Biochemist: The target is UPF0122 protein CA_C1753 from Clostridiaceae: MEERIYLSMLLSTYGSLLTEKQVNVMRLYYDDDLSMPEIAELNNTTRQAIHDLIKRCHKMLLNYENKLKLVEKYKRNEDIKKDIKDKLYILKDKIQDKDNVQLIDEIEKDINSFSI

The starting nanobody is: EVQLQASGGGLVQAGGSLRLSCAASRSLLDFYDMGWYRQAPGKQRELVASITTFGLTDYPDSVKGRFAISRDNAENTVYLQMNSLKPEDTAVYYCNTEDPDGRRFWGQGTQVTVSS

Computed backbone of the complex, before any changes:
């Protein structure tokens, strides 16, 4: 798995457990591609302070996932949802009755809205 | 727990280069960082290079500009490229990693000897 995608999932999942400054610095560095000296200037601090902040954020995010496993669980559930949708697609192709087709469409809607 | 297998040491003349490898028995994404330390006879073990899971590197001034750490997540391997080697770089080199709980795991050492 690509490390950038994994980081994005961790931030989406656990970002509310970080401070606003931590999330903002992480996004400036990884999403907006600002250099550490640029971020340091924006935050009226040193490059080393920004470097240390980013390192701490890495450790915090990985520790949360190590204990809670929410990203792992999300990925497993997305695999299951895809498998269910594939099977519903096959079933829908075989059914001609409008009431049953509508029921399949409602099941697909429920699956798409489900999150863990 | 993880097993780390370091390799690539040897004898080299001053000014030369070596590349060390450290293969991990499981995904590098499970750990906070990977690093290289060295220990010369009668000296304490010192950090030479580290890289976090999301690519943030650190080097002491004694090797900055000469050594480069990199990682290959597909091969679960971390590399240390050592250029412009000096006799002072002679030491046993160890790779290690830290998990999100703060536990450190060490590989066996590989000898680097730089002749004048």
């Amino acid at each position: 798995m690509e490390e950038r995608i994994y980081l994005s999932m961790l931030l989406s999942t656990y970002g509310s457990l970080l401070t606003e400054k931590q999330v903002n610095v992480m996004r400036l560095y990884y999403d907006d591609d600002l250099s550490m000296p640029e971020i340091a200037e924006l935050n009226n601090t040193t490059r080393q302070a920004i470097h240390d902040l980013i390192k701490r954020c890495h450790k915090m995010l990985l520790n949360y996932e190590n204990k809670l496993k929410l990203v792992e669980k999300y990925k497993r559930n997305e695999d299951i949802k895809k498998d269910i949708k594939d099977k519903l697609y096959i079933l829908k192709d075989k059914i001609q009755d409008k009431d049953n087709v509508q029921l399949i469409d409602e099941i697909e809607k429920d699956i798409n809205s489900f999150s863990i | 727990e993880v097993q780390l297998q370091a390799s690539g040491g040897g004898l080299v003349q001053a000014g030369g280069s070596l590349r060390l490898s450290c293969a991990a028995s499981r995904s590098l994404l499970d750990f906070y960082d990977m690093g290289w330390y060295r220990q010369a006879p009668g000296k304490q073990r010192e950090l030479v290079a580290s890289i976090t899971t999301f690519g943030l590197t650190d080097y002491p001034d004694s090797v900055k500009g000469r050594f480069a750490i990199s990682r290959d997540n597909a091969e679960n391997t971390v590399y240390l490229q050592m250029n412009s080697l000096k006799p002072e770089d002679t030491a046993v080199y160890y790779c290690n990693t830290e998990d999100p709980d703060g536990r450190r795991f060490w590989g066996q050492g590989t000898q680097v000897t730089v002749s004048s």

Structural biologist: Every structure and binding outcome here comes from computation rather than measurement.

Biochemist: Numbering each chain sequentially, what does Leu56→Tyr do in the binder's CDR2?

Structural biologist: Predicted binding is greatly reduced. Leu56 nestles against the target's Met36, His51, Ile54 and Lys55, whereas the tyrosine design finds no reliable placement. The ring may be too bulky, so the starting design remains our reference.

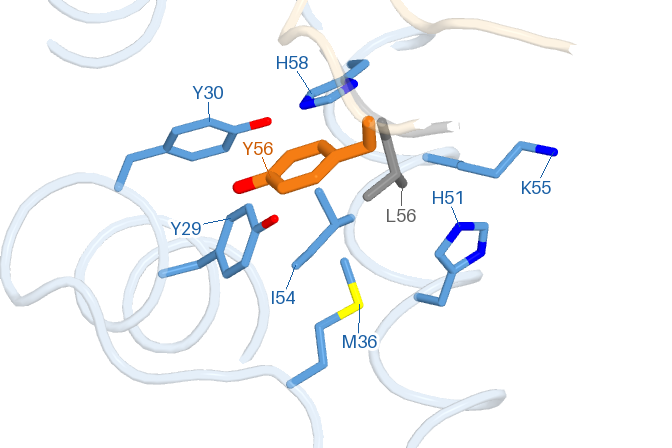
Leu56→Tyr overlaid on the earlier pose near target Met36, His51, Ile54 and Lys55, with the old side chain gray, the new orange and target residues blue. Dashes in these pictures mark polar contacts in a single prediction; only those that persist from model to model count as bonds in the text.

Biochemist: What about Asp33→Glu in CDR1 with Thr53→Arg in CDR2?

Structural biologist: Predicted binding is improved, and both carry forward into the new reference. Asp33 has no lasting contact, but the longer glutamate reaches target Lys55 in a salt bridge. Arg53 keeps threonine's contact with target Leu62, adds Tyr6 and pairs with Glu3, although binder Leu29 loses its contacts. Either new charge pair could contribute.

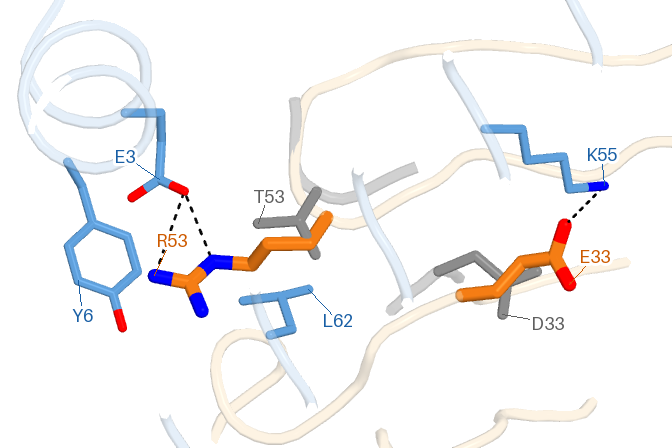
Asp33→Glu and Thr53→Arg with target Glu3, Tyr6, Lys55 and Leu62.

Biochemist: And Arg53→Gly?

Structural biologist: This reduces predicted binding. Glycine gives up the salt bridge to target Glu3 and the packing against Tyr6 and Leu62. Binder Leu29 and Asn73 regain contacts with Tyr6 and Glu3 respectively, apparently without making up the loss.

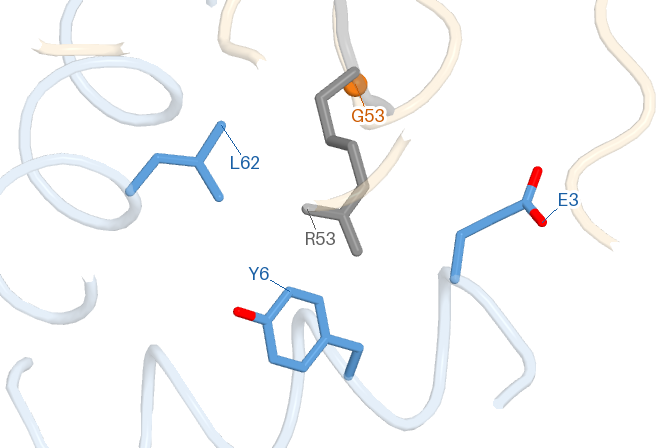
Arg53→Gly with target Glu3, Tyr6 and Leu62.

Biochemist: How does Asp58→Ser in CDR2 fare alongside Asp101→Trp in CDR3?

Structural biologist: Predicted binding is sharply reduced. In the reference, Asp58 touches target His51 and pairs with Lys55, while Asp101 hydrogen-bonds to Asn66 and pairs with Lys67. With both acids gone, no dependable complex emerges, and neither substitution can be singled out.

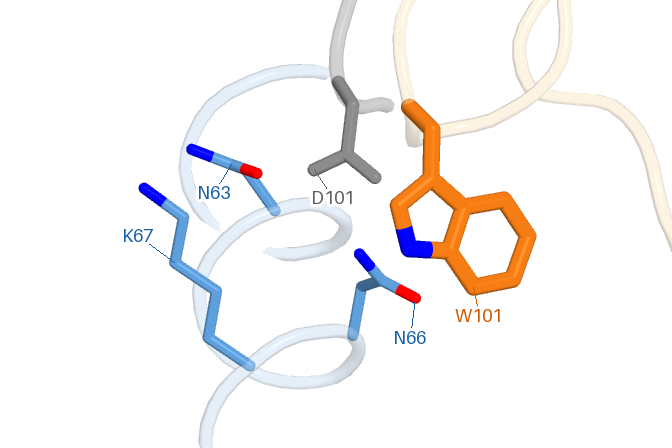
Asp101→Trp with target Asn63, Asn66 and Lys67.

Biochemist: What happens with Glu98→Arg in CDR3?

Structural biologist: The result is greatly reduced predicted binding. Glu98 forms a salt bridge with target Lys59, and the arginine design has no trustworthy pose. Reversing the charge probably turns attraction into repulsion.

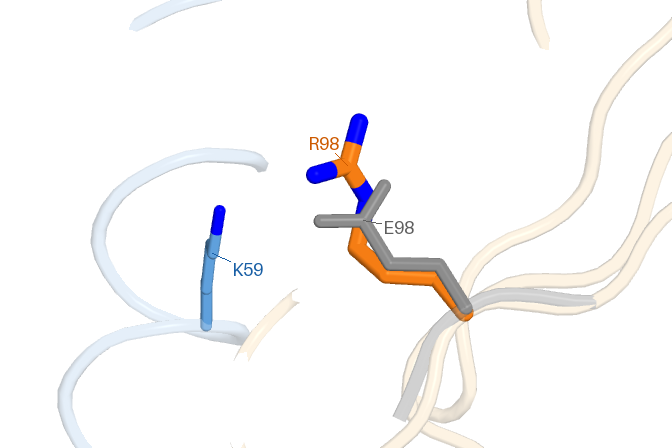
Glu98→Arg overlaid on the earlier pose beside target Lys59.

Biochemist: And Asp101→Ser?

Structural biologist: Predicted binding is essentially unchanged, and the reference stays. Serine loses aspartate's links to target Asn66 and Lys67 and only grazes Asn63. That salt bridge seems dispensable, perhaps because water competes well for exposed charges.

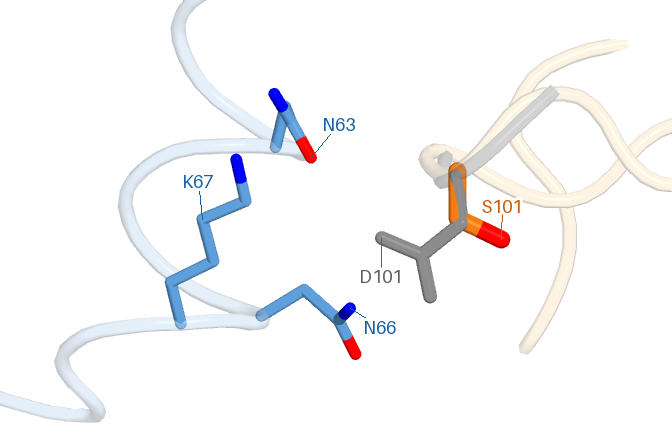
Asp101→Ser with target Asn63, Asn66 and Lys67.

Biochemist: What does Arg53→Asp give?

Structural biologist: Predicted binding is strongly reduced, and the placement becomes uncertain. An acid replaces the positive partner of target Glu3, plausibly repelling it, and is probably too short to cover Tyr6 and Leu62 as arginine does.

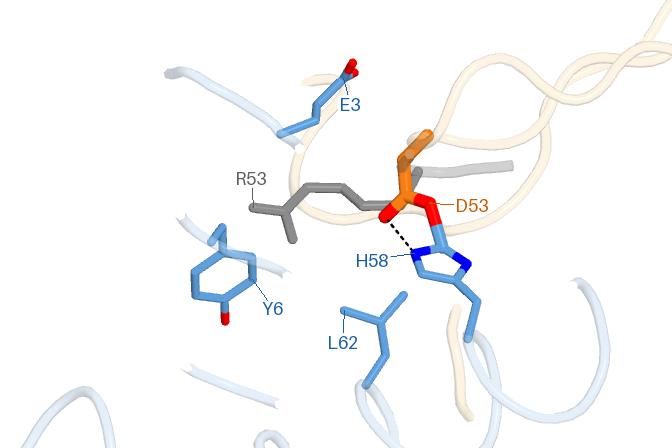
Arg53→Asp with target Glu3, Tyr6, His58 and Leu62.

Biochemist: How about Asp101→Leu?

Structural biologist: Here predicted binding is reduced. Leucine drops the bonds to target Asn66 and Lys67 and makes no persistent contact instead. Serine loses those bonds harmlessly, so the contacts alone do not explain the difference.

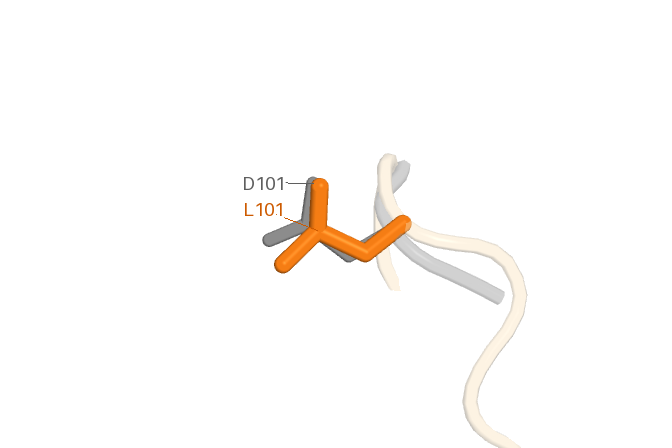
Asp101→Leu with the old binder overlaid on the new pose, and no target residue near enough to draw.

Biochemist: What comes of Leu56→Gln?

Structural biologist: Predicted binding is greatly reduced. The reference leucine lies against target His51, Ile54, Lys55 and His58, while glutamine yields no convincing complex. Its size is similar, suggesting that this patch needs nonpolar character as well as fit.

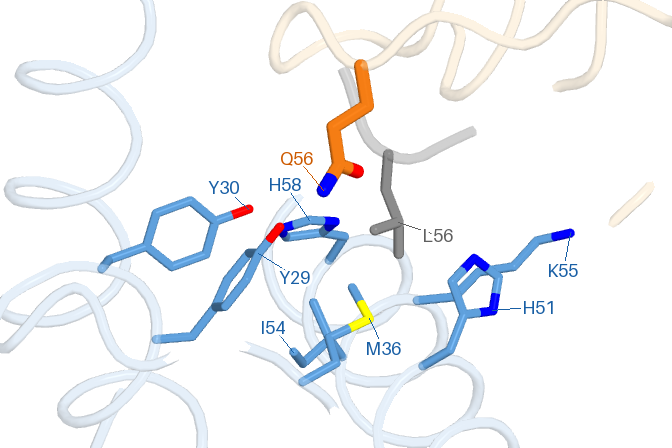
Leu56→Gln with target Met36, His51, Ile54, Lys55 and His58.

Biochemist: And Glu33→Met together with Leu56→His?

Structural biologist: The pair sharply reduces predicted binding, leaving no reliable pose. Methionine cannot keep Glu33's salt bridge to target Lys55, and histidine puts a polar ring where leucine meets Ile54 and its neighbors. This fits the other results at 56, but the two effects cannot be separated.

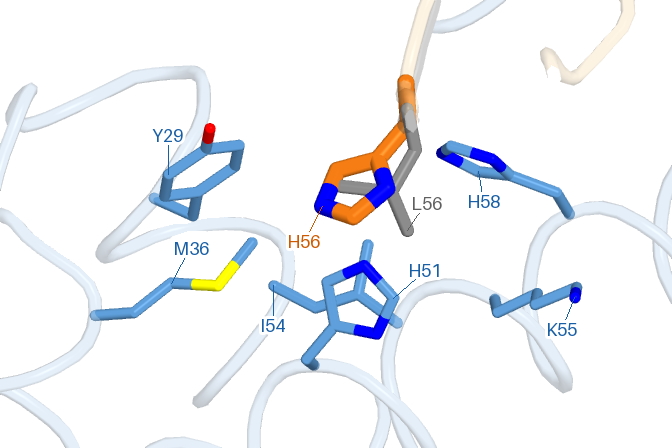
Leu56→His overlaid on the earlier pose near target His51, Ile54, Lys55 and His58.

Biochemist: What about Asp58→Leu?

Structural biologist: Predicted binding is greatly reduced, with the binder's position unresolved. Leucine might still touch target His51, but cannot replace aspartate's salt bridge to Lys55. The acid appears important, and its loss could also account for the earlier design containing Ser58.

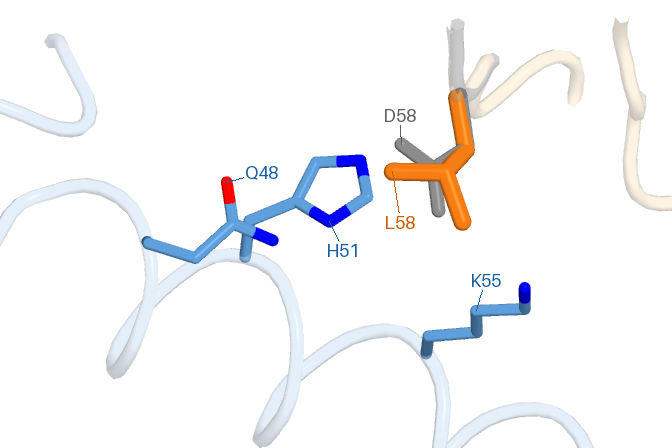
Asp58→Leu overlaid on the earlier pose near target Gln48, His51 and Lys55.

Biochemist: How does Pro100→Ile in CDR3 fare?

Structural biologist: It leaves predicted binding about unchanged and is not kept. Isoleucine rests on target Leu62 and Asn63 as proline does. The backbone hydrogen bond to Asn63 disappears, as do binder Thr52's contact with target Lys55 and binder Asp101's bridge to Lys67. Nonpolar packing may be enough here.

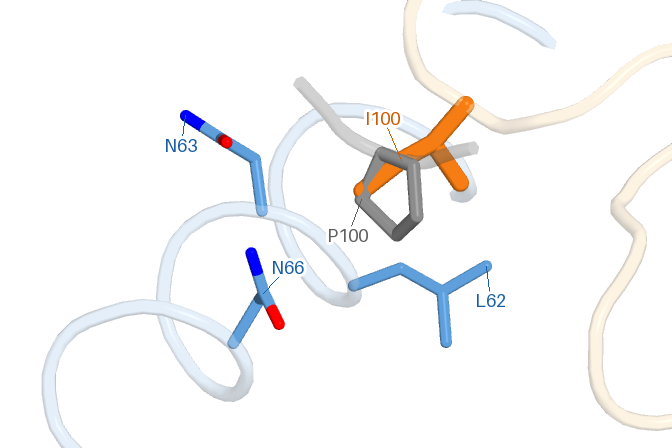
Pro100→Ile with target Leu62, Asn63 and Asn66.

Biochemist: And Phe54→Val in CDR2?

Structural biologist: Predicted binding is strongly reduced. Phenylalanine spans target Glu3, Tyr6, Leu7, Leu10, His58 and Leu62, a largely hydrophobic pocket. The valine design settles into no credible pose, probably because the smaller side chain leaves much of that space empty.

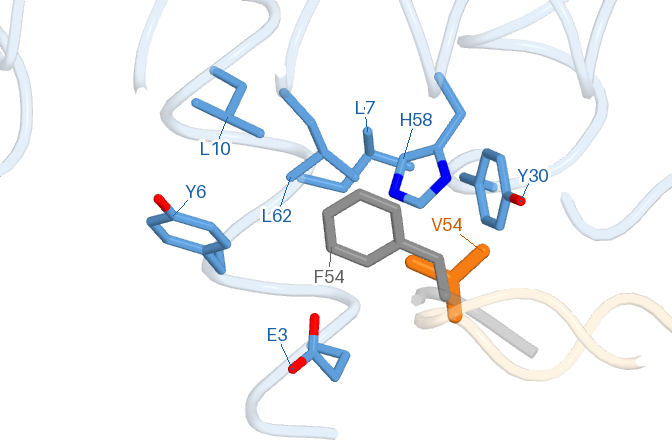
Phe54→Val with target Tyr6, Leu7, Leu10, His58 and Leu62.

Biochemist: What do Arg53→Lys and Asp101→Val do together?

Structural biologist: Predicted binding is roughly unchanged, so the reference stands. Lysine retains the salt bridge to target Glu3 and the contact with Tyr6, though not Leu62. Valine loses target Asn66 and Lys67, and contacts shift around binder Tyr32, Thr52 and Phe54. Lysine seems a workable stand-in, although opposing effects could cancel.

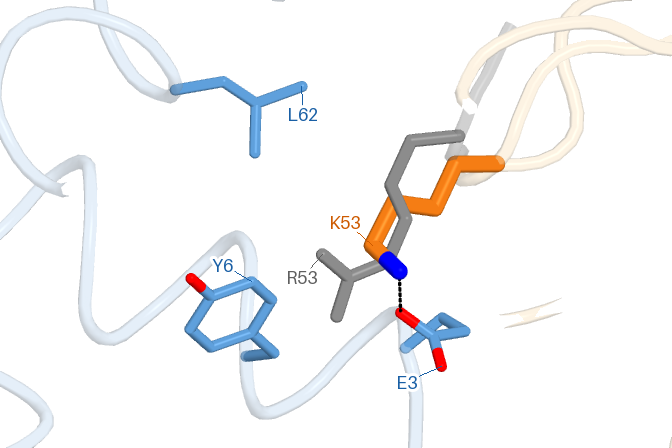
Arg53→Lys with target Glu3, Tyr6 and Leu62.

Biochemist: What about Tyr32→Phe in CDR1?

Structural biologist: Predicted binding is improved, making this the reference. Both rings lie against target Lys55, His58, Lys59 and Leu62, so the contacts offer no explanation. Possibly phenylalanine avoids the cost of partly burying a hydroxyl.

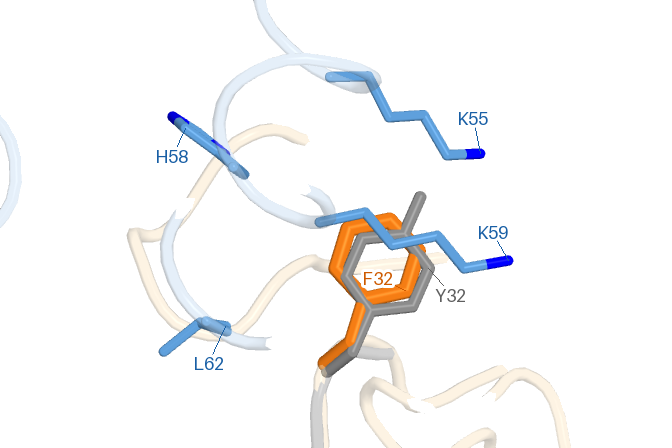
Tyr32→Phe with target Lys55, His58, Lys59 and Leu62.

Biochemist: And Phe32→Tyr with Thr52→Met in CDR2?

Structural biologist: Together they reduce predicted binding. Tyrosine leaves target Lys55 and His58 and hydrogen-bonds to Asn63 and the Lys59 backbone. Methionine touches target Lys55, His58 and Lys59 but lacks threonine's hydrogen bond to His58. Binder Pro100 also slips off target Leu62 and Asn63. Tyrosine is already the less favored ring, so methionine's share is unclear.

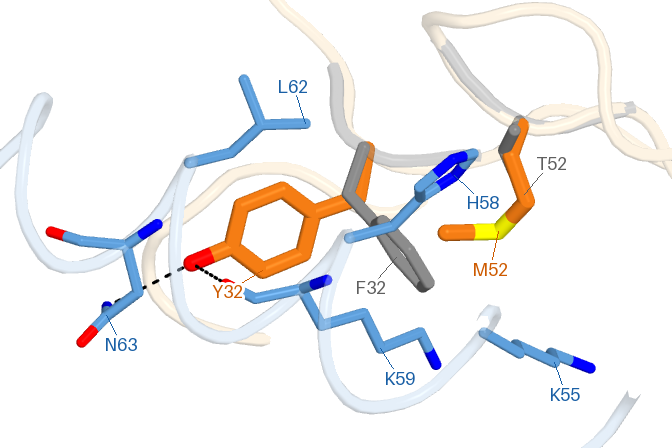
Phe32→Tyr and Thr52→Met with target Lys55, His58, Lys59, Leu62 and Asn63.

Biochemist: What does Arg53→Asn do?

Structural biologist: Predicted binding is greatly reduced, and no pose is dependable. Asparagine lacks arginine's charge for target Glu3 and its reach across Tyr6 and Leu62. Yet threonine and glycine also lack these and still give defined complexes, so lost contacts do not explain the severity.

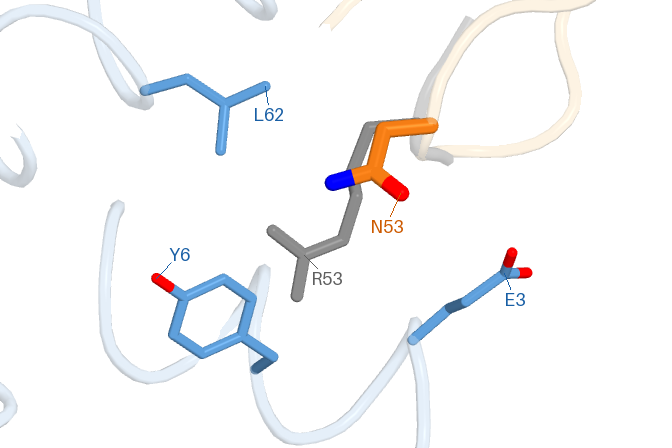
Arg53→Asn with target Glu3, Tyr6 and Leu62.

Biochemist: And Thr52→Glu?

Structural biologist: This improves predicted binding and becomes the reference. Glutamate keeps threonine's contact with target Lys55 and hydrogen bond to His58, and now also packs against His58. Binder Asp58 picks up bonds to target His51 and Lys55, despite approaching the like-charged Asp52, while binder Phe54 leaves target Glu3. Another acid plausibly suits this lysine-rich surface.

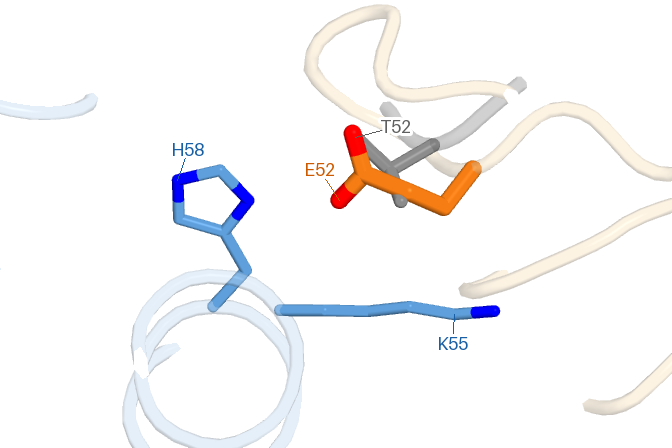
Thr52→Glu with target Lys55 and His58.

Biochemist: Which design is best overall?

Structural biologist: The one combining Tyr32→Phe, Asp33→Glu, Thr52→Glu and Thr53→Arg. Its modelled interface is confident, and predicted binding is greatly improved over the start: EVQLQASGGGLVQAGGSLRLSCAASRSLLDFFEMGWYRQAPGKQRELVASIERFGLTDYPDSVKGRFAISRDNAENTVYLQMNSLKPEDTAVYYCNTEDPDGRRFWGQGTQVTVSS

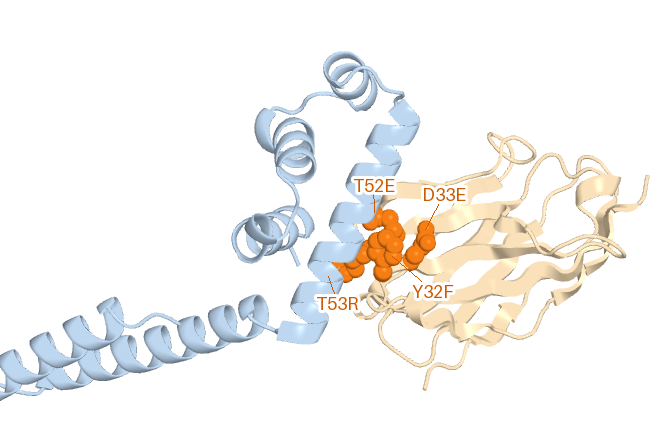
The final complex, with the target pale blue, the binder pale orange and side chains differing from the start as orange spheres.

Biochemist: What does this target want from a binder?

Structural biologist: The predictions favor nonpolar anchors flanked by complementary charges. Binder Phe54 fills the pocket around target Tyr6, Leu7, Leu10 and Leu62, Leu56 fits beside target Ile54, and Phe32 covers the stretch from target Lys55 to Leu62. Acids at binder positions 33, 52, 58 and 98 suit target Lys55, His58 and Lys59, while a long positive side chain at binder 53 meets target Glu3. Binder positions 100 and 101 are more forgiving, though leucine at 101 is disfavored. The predictions argue against shrinking 54, putting bulky or polar residues at 56, removing the acid at 58, reversing the charge at 98, and using glycine, aspartate or asparagine at 53.